# Editing a minibinder against Cas2

The target was the CRISPR-associated endoribonuclease Cas2 from Lachnospiraceae.

Target sequence: MYLVSYDIESDRLRKKISDTLENYGIRIQYSVFECEISEQRYKKMYRELMLLMEQSEDNGNIRFYYICKNCEPKSRVIGDSGKKDTRFQRDDVIII

Starting binder sequence: SLARRKRQTRNDFRRLLREEPGVDPDSFTFTVSVVSQESDDDTMFSVEAASSSGDVEAVALFESDGEVRFAMPDGKIYRYRV

The two are predicted to dock like this:
């Protein structure tokens, strides 16, 4: 599972990045997505995001964190983001 | 229609890849996806080109203004306007 976080100043670029990530995962914070995808899908996602960043002069970045299956159950959340958008966002405790 | 726009995008990418030496885009499978849409007239497409073995040979982004960027396995990014 991949956790993807971005810090992008341009509103137009930020929207394109978020729209792209919606094809691969679930928004869990304003600029953070959880992507439960195959390695092939991850490579496609990575290339799309790389090409978006190449067309821009924005000084922002995108960070990718791989969370292995054995590590996912160690993750926690405090608060309730509702249930309709993610398998982890609706519970008071998120296991990643 | 969206289907017609996807076919045109695929055909444009195949044509661009024919400009690359050592590439046989007629043997590739192209997958076109909508990756961002501000309106019906402002849609960004992604095109993935895969070989007969299933290996991804190139990925492109097609902007609504006609700008195209794609990456080849050599690590270079190519830019065109269609």
């Amino acid at each position: 599972m991949y956790l993807v976080s971005y810090d992008i100043e341009s509103d137009r670029l930020r929207k394109k990045i978020s729209d792209t990530l919606e094809n691969y995962g679930i928004r869990i914070q304003y600029s953070v997505f959880e992507c439960e995808i195959s390695e092939q899908r991850y490579k496609k996602m990575y290339r799309e995001l790389m090409l978006l960043m190449e067309q821009s002069e924005d000084n922002g970045n995108i960070r990718f964190y791989y969370i292995c299956k054995n590590c996912e159950p160690k993750s926690r959340v405090i608060g309730d983001s509702g249930k309709k958008d993610t398998r982890f966002q609706r519970d008071d405790v998120i296991i990643i | 229609s969206l289907a017609r726009r996807k076919r045109q995008t695929r055909n444009d990418f195949r044509r661009l890849l024919r400009e690359e030496p050592g590439v046989d885009p007629d043997s590739f499978t192209f997958t076109v996806s909508v990756v961002s849409q501000e309106s019906d007239d402002d849609t960004m497409f992604s095109v993935e080109a895969a070989s007969s073995s299933g290996d991804v040979e190139a990925v492109a982004l097609f902007e609504s203004d006609g700008e195209v960027r794609f990456a080849m396995p050599d690590g270079k990014i190519y830019r065109y306007r269609v």

Every structure and binding effect described here was predicted by computation, not measured.

1. The first mutant changed binder Glu63 to Lys and Arg69 to Lys, and it was a far poorer predicted binder than the starting design. Glu63, on strand 3, had formed a salt bridge with target Lys16 and a hydrogen bond with target Gln55. Arg69, on strand 4, had rested against that glutamine and hydrogen bonded to the backbone of target Glu54. The mutant could not be placed reliably on the target, so its contacts were unknown. Repulsion from target Lys16 and loss of arginine's hydrogen-bonding guanidinium group were both plausible causes. The starting sequence remained the working design.

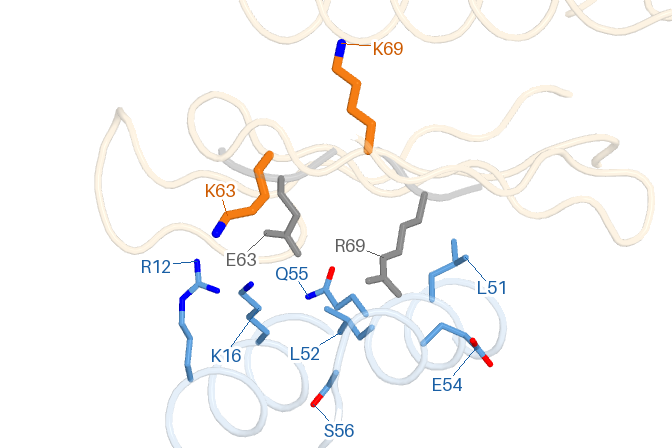
Glu63 to Lys and Arg69 to Lys laid onto the earlier pose, with old side chains in gray, new ones in orange, and target residues including Lys16, Glu54 and Gln55 in blue. Throughout, dashed lines are the polar contacts of just the one model drawn; the text follows the consensus of the predictions, so the two can differ.

2. With binder Glu57 to Gln and Val59 to Ser, both on strand 3, predicted binding was stronger. Position 57 had no stable contact before or after. Val59 had leaned on target Arg47, whereas serine only grazed target Arg47 and Leu51. Binder Glu48 gained a salt bridge to that arginine, perhaps because serine left more room, although neither edit was tested alone. Binder Arg69 and Arg79 gained hydrogen bonds to the target backbone at Leu52 and Glu54, respectively. In exchange, binder Glu38 stopped packing against target Lys15, binder Leu61 lost contact with target Glu48, and binder Glu63 lost its bond to target Gln55. Both edits were carried forward.

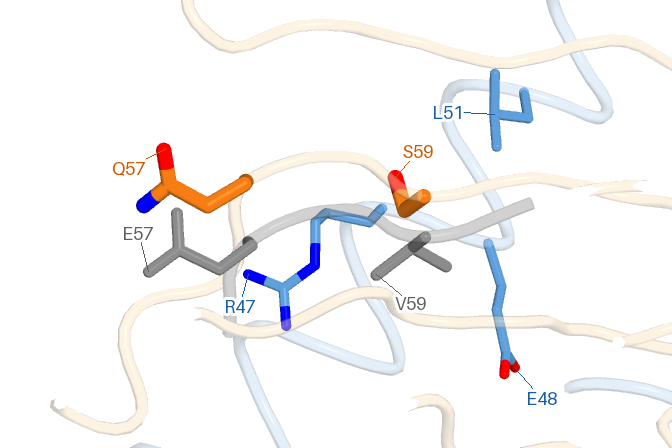
Val59 to Ser and Glu57 to Gln, with target Arg47, Glu48 and Leu51.

3. Binder Ser36 to Glu, paired with Pro73 to Asp, came out far behind the working design in the prediction. Ser36, on strand 1, had sat against target Asp19 and hydrogen bonded to it, while Pro73 lay in a loop with no lasting target contact. No dependable complex emerged. A longer, negatively charged side chain facing an aspartate was the likely difficulty. Neither edit was kept.

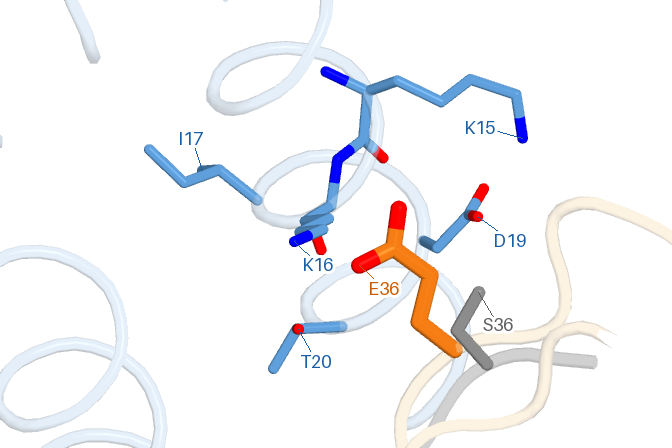
Ser36 to Glu laid onto the earlier pose, near target Lys15, Lys16, Asp19 and Thr20.

4. Binder Ser36 to Glu was next combined with Ser39 to Asp, and predicted binding was far weaker. Ser39, also on strand 1, had made no regular contact, and the mutant's position on the target was uncertain. The edit shared with mutant 3 strengthened the suspicion that glutamate was unwelcome beside target Asp19. The working design stood.

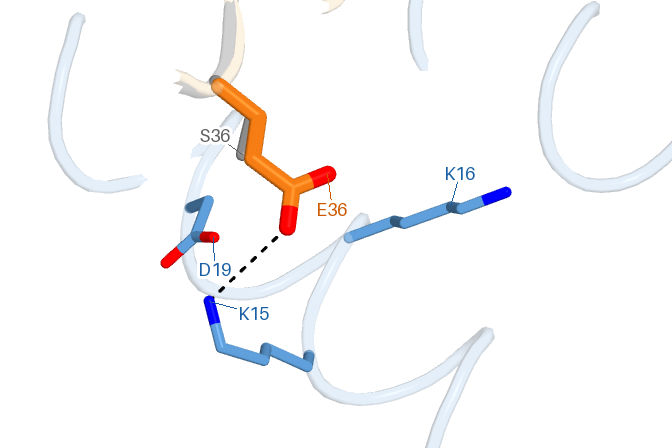
Ser36 to Glu, with target Lys15, Lys16 and Asp19.

5. The single edit of binder Tyr80 to Arg gave a better predicted binder. Neither side chain at this strand 5 position engaged the target consistently, so the contacts did not explain the gain. Arg80 joined the working design.

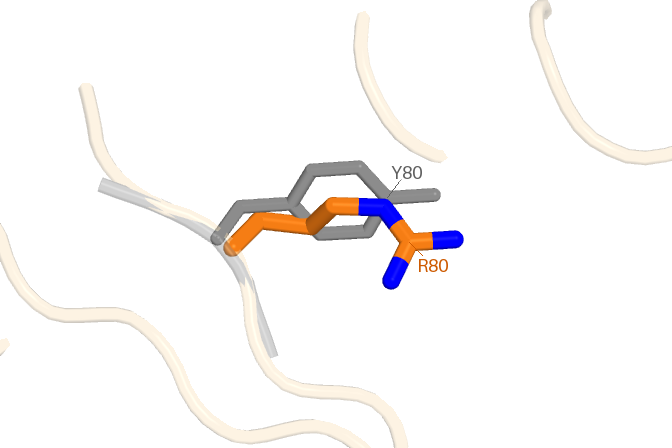
Tyr80 to Arg, with no target residue near enough to be drawn.

6. The mutant carrying binder Glu38 to Val and Leu61 to Pro fell far behind in the prediction. Glu38, on strand 1, had formed a salt bridge with target Lys15 while lying near the like charge of target Asp19. Leu61, on strand 3, had nestled against Glu48, Leu51 and Leu52 of a target helix. No trustworthy bound arrangement was found. Proline lacks the backbone NH used in strand pairing and may have distorted the sheet, while valine could not preserve the salt bridge. Both edits were dropped.

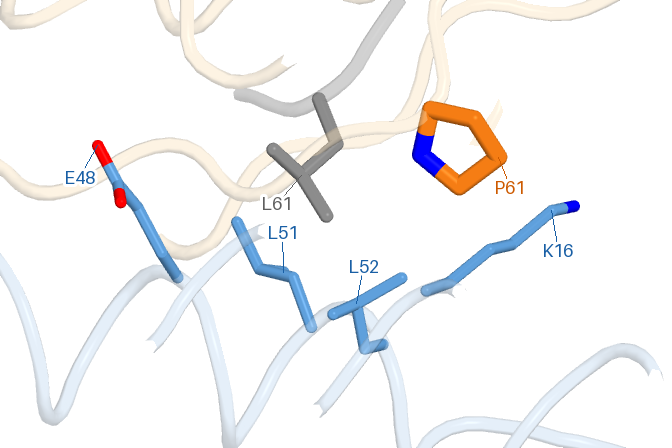
Leu61 to Pro laid onto the earlier pose, with target Lys16, Glu48, Leu51 and Leu52.

7. Binder Glu38 to Arg with Arg69 to Phe made a poorer predicted binder. Arg38 reversed the charge relationships, pairing with target Asp19 while pressing against the positive target Lys15. Arg69 had lain against target Leu51 and hydrogen bonded to the target backbone at Leu51, Leu52 and Glu54, where a helix ended. Phenylalanine, whose side chain cannot donate such bonds, simply rested on target Gln55. Binder Glu63 regained its bond to that glutamine, and binder Ser36 lost its bond to target Asp19. The missing backbone bonds seemed the likeliest cost, and the mutant was set aside.

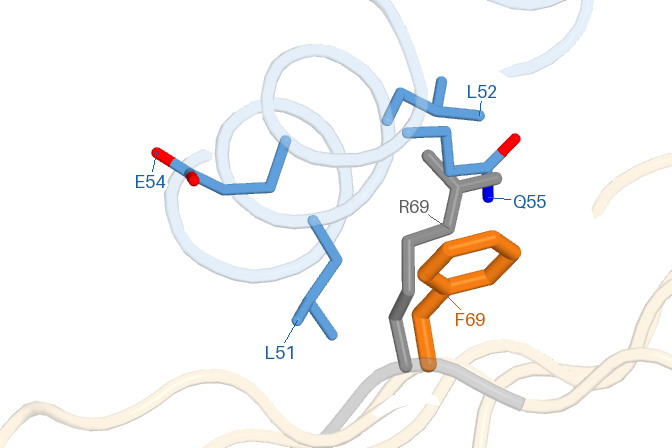
Arg69 to Phe, with target Leu51, Leu52, Glu54 and Gln55.

8. When binder Glu38 to Arg came with Glu48 to Trp, predicted binding was much weaker. Binder Glu48, on strand 2, had lain along target Lys44 and formed a salt bridge with target Arg47. The new contacts could not be read with confidence. Since Arg38 had accompanied a smaller loss in mutant 7, suspicion fell on the bulky, neutral tryptophan facing this positive patch. Neither edit went forward.

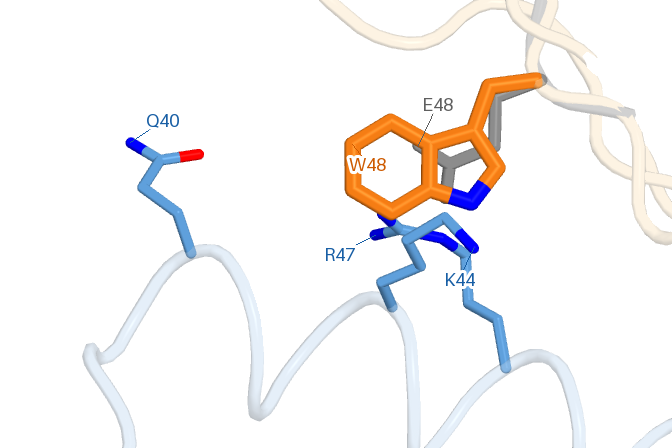
Binder Glu48 to Trp laid onto the earlier pose, with target Gln40, Lys44 and Arg47.

9. Changing binder Glu48 to Arg and Ser59 to Phe produced a far poorer predicted binder. Both original residues had contacted target Arg47, and the mutant had no convincing placement. Arginine would have brought positive charge toward target Lys44 and Arg47, and phenylalanine may have crowded the same spot. Their effects could not be separated, and both were discarded.

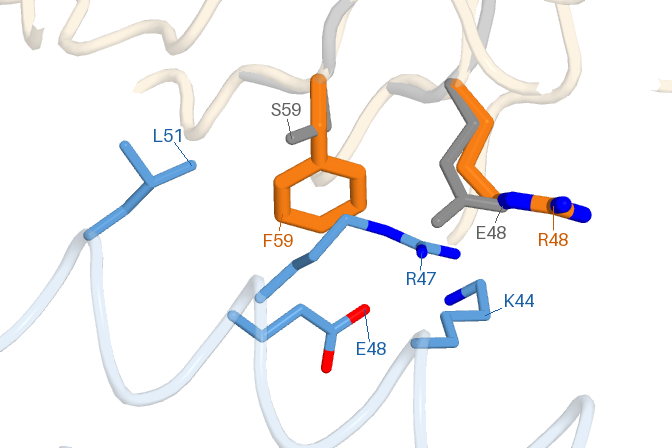
Binder Glu48 to Arg and Ser59 to Phe laid onto the earlier pose, with target Lys44, Arg47, Glu48 and Leu51.

10. Binder Glu63 to Tyr, together with Pro73 to Asp, came out ahead in the prediction. Position 63 gave up its salt bridge with target Lys16, and the tyrosine instead packed against target Lys16 and Leu52. An aromatic ring can cover both a leucine and the hydrocarbon stem of a lysine, which may have been worth more than the charge pair. Asp73, like the proline, made no persistent contact, though an indirect contribution remained possible. Binder Ile77 gained contact with target Met50, binder Arg79 gained a hydrogen bond to target Gln55, and binder Ser36 lost its bond to target Asp19. Both edits entered the working design.

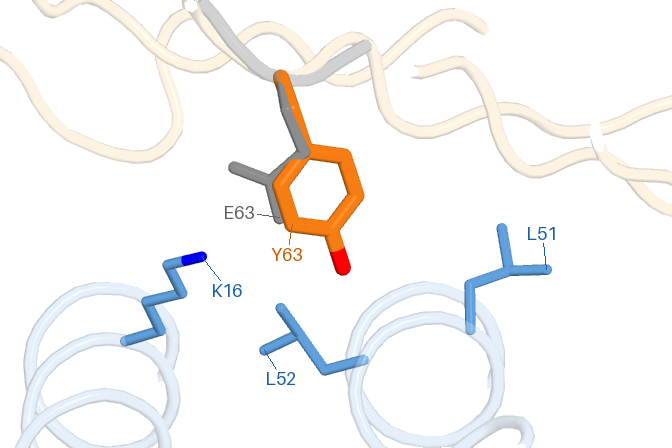
Glu63 to Tyr, with target Lys16, Leu51 and Leu52.

11. After the edits of binder Glu48 to Gln and Arg69 to Leu, predicted binding was far weaker. The modelled complex was too uncertain to give contacts. Glutamine kept roughly the shape of glutamate but lacked the charge that had paired with target Arg47, and leucine could not reproduce the hydrogen bonds to the target backbone. Losing both polar anchors probably explained the drop. The working design was retained.

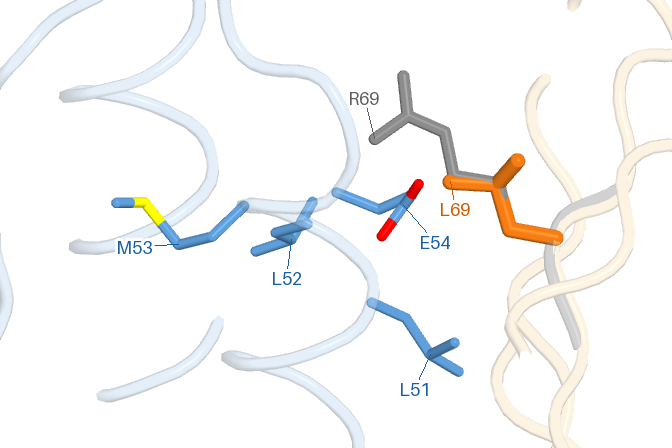
Arg69 to Leu laid onto the earlier pose, with target Leu51, Leu52, Met53 and Glu54.

12. Binder Val56 to Ala plus Leu61 to Tyr finished far behind in the prediction. Val56, in a loop, had touched target Arg47, and Leu61 had fitted against target Glu48, Leu51 and Leu52. The mutant found no well-defined seat on the target. Tyrosine may have been too large or polar for the leucine's place, and alanine may have been too short to reach the arginine. Neither was adopted.

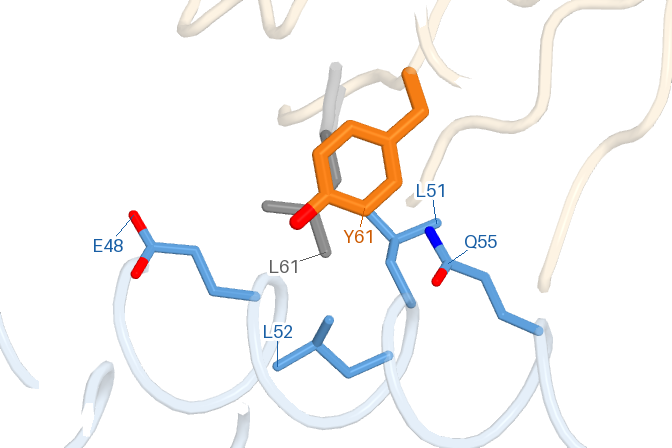
Leu61 to Tyr, with target Glu48, Leu51, Leu52 and Gln55.

13. Binder Glu38 to Lys and Arg79 to Tyr left predicted binding about the same. Lys38 lost the salt bridge and only brushed target Lys15 and Asp19. On strand 5, Arg79 had packed against and hydrogen bonded to target Gln55, whereas tyrosine scarcely reached target Glu54 and Gln55. Binder Ile77 also lost contact with target Met50. These interactions therefore appeared dispensable, unless the edits had offset each other. The working design kept Glu38 and Arg79.

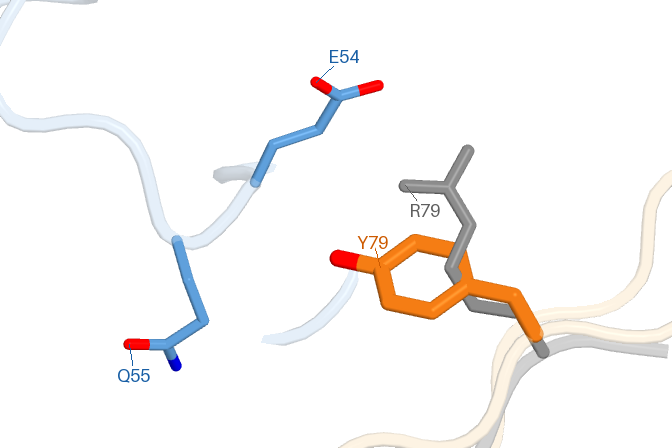
Arg79 to Tyr, with target Glu54 and Gln55.

14. The mutant with binder Val35 to Ala and Arg69 to Glu was a much poorer predicted binder. Val35, on strand 1, had rested on target Thr20 and hydrogen bonded through its backbone to target Asn23. No reliable structure of the complex resulted. Alanine could in principle keep that bond but offered less packing surface. Glutamate at position 69 would have faced backbone carbonyls at the end of the target helix, a setting that generally suits positive hydrogen bond donors. Both edits were left out.

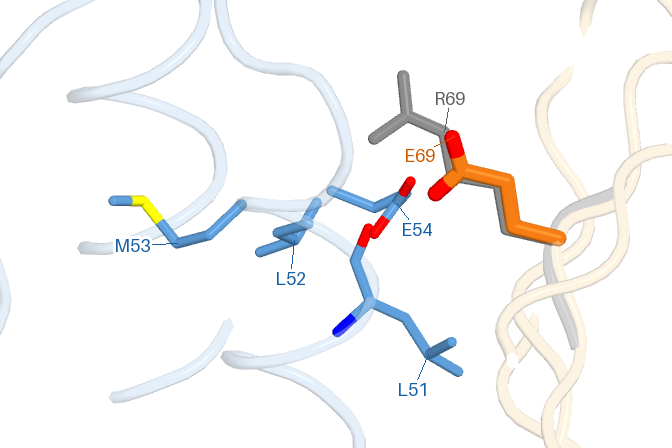
Arg69 to Glu laid onto the earlier pose, with target Leu51, Leu52, Met53 and Glu54.

15. With binder Pro21 to Leu and Arg69 to Leu, predicted binding was weaker. Loop position 21 had no sustained contact in either form. Leu69 lay against target Glu54 and Gln55 but lacked the arginine's bonds to the backbone. Binder Tyr63 gained packing against target Gln55, binder Glu67 hydrogen bonded to it, and binder Arg79 moved its bond from that glutamine to the backbone of target Glu54. These adjustments apparently did not make up the difference. The larger loss in mutant 11, which shared Leu69, suggested that binder Glu48 to Gln had carried its own cost. The working design was unchanged.

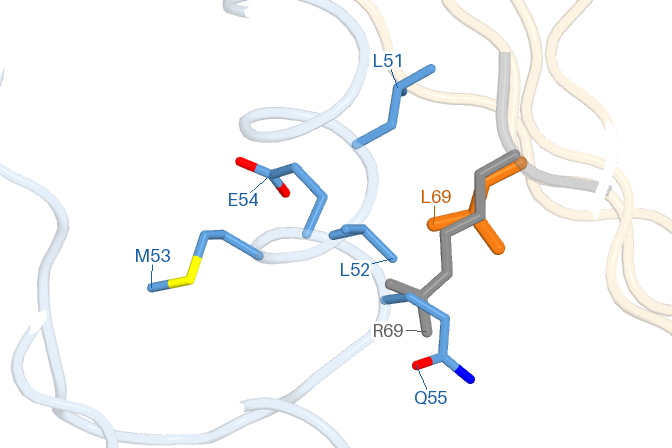
Arg69 to Leu, with target Leu51, Leu52, Met53, Glu54 and Gln55.

16. Binder Val35 to Thr and Leu61 to Phe came out far behind in the prediction. How this mutant sat on the target was unresolved. Threonine kept valine's branched shape but replaced a methyl group with a hydroxyl near target Thr20. Phenylalanine kept position 61 hydrophobic, so together with mutant 12 the result hinted that a broad, rigid ring fitted poorly against target Leu51 and Leu52. Neither edit was isolated, and neither was kept.

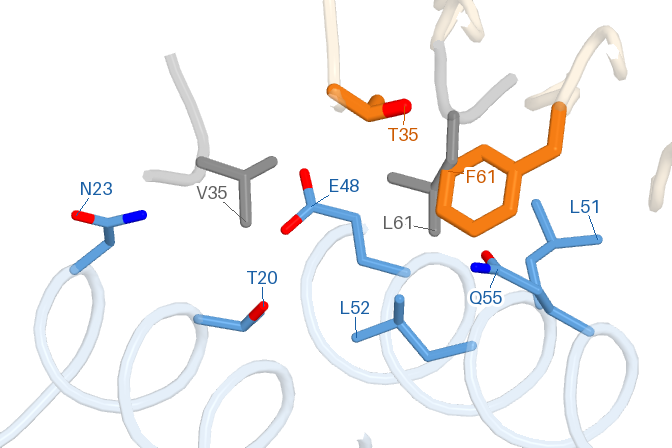
Leu61 to Phe and Val35 to Thr, with target residues including Thr20, Asn23, Glu48, Leu51 and Leu52.

The best design overall was mutant 10, which carried Glu57 to Gln, Val59 to Ser, Glu63 to Tyr, Pro73 to Asp and Tyr80 to Arg. It was a far better predicted binder than the starting design, and its interface was modelled with confidence.

Final binder sequence: SLARRKRQTRNDFRRLLREEPGVDPDSFTFTVSVVSQESDDDTMFSVEAASSSGDVQASALFYSDGEVRFAMDDGKIYRRRV

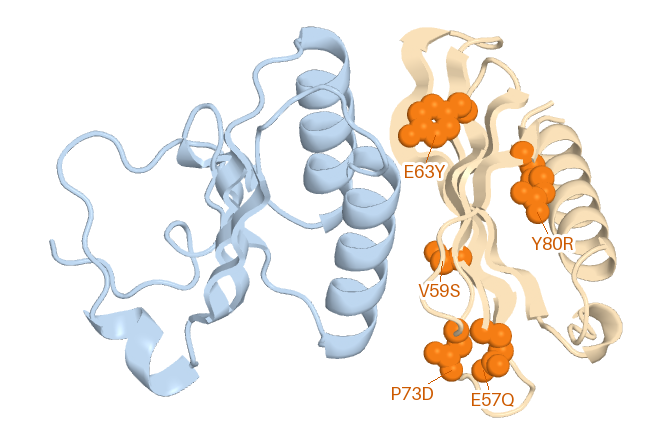
The whole final complex, with the target in pale blue, the binder in pale orange, and side chains that differ from the start as orange spheres.

Against this target, the predictions favored a binder sheet with hydrophobic packing over target Leu51 and Leu52 and charged anchors on either side. Binder Leu61 supplied aliphatic packing, supported by the unedited Met44 and Ile77, while an aromatic Tyr63 covered target Lys16 and Leu52. One anchor was an acidic side chain at binder position 48, facing target Lys44 and Arg47, with a small serine nearby at position 59. The other was arginine at binder position 69, donating hydrogen bonds to the backbone at the end of the target helix. On strand 1, the favored designs kept the branched Val35 against target Thr20 and the small Ser36 against target Asp19, although the serine's hydrogen bond seemed optional. Binder positions 38 and 79 looked more tolerant, and Arg80 was favored without any evident contact.

The predictions disfavored mutants with proline or an aromatic ring at binder position 61, a neutral or positive residue at 48, glutamate at 36, or any of the replacements tried at 69, even lysine. Each of those edits came with a second one, so these cautions rested on patterns across mutants.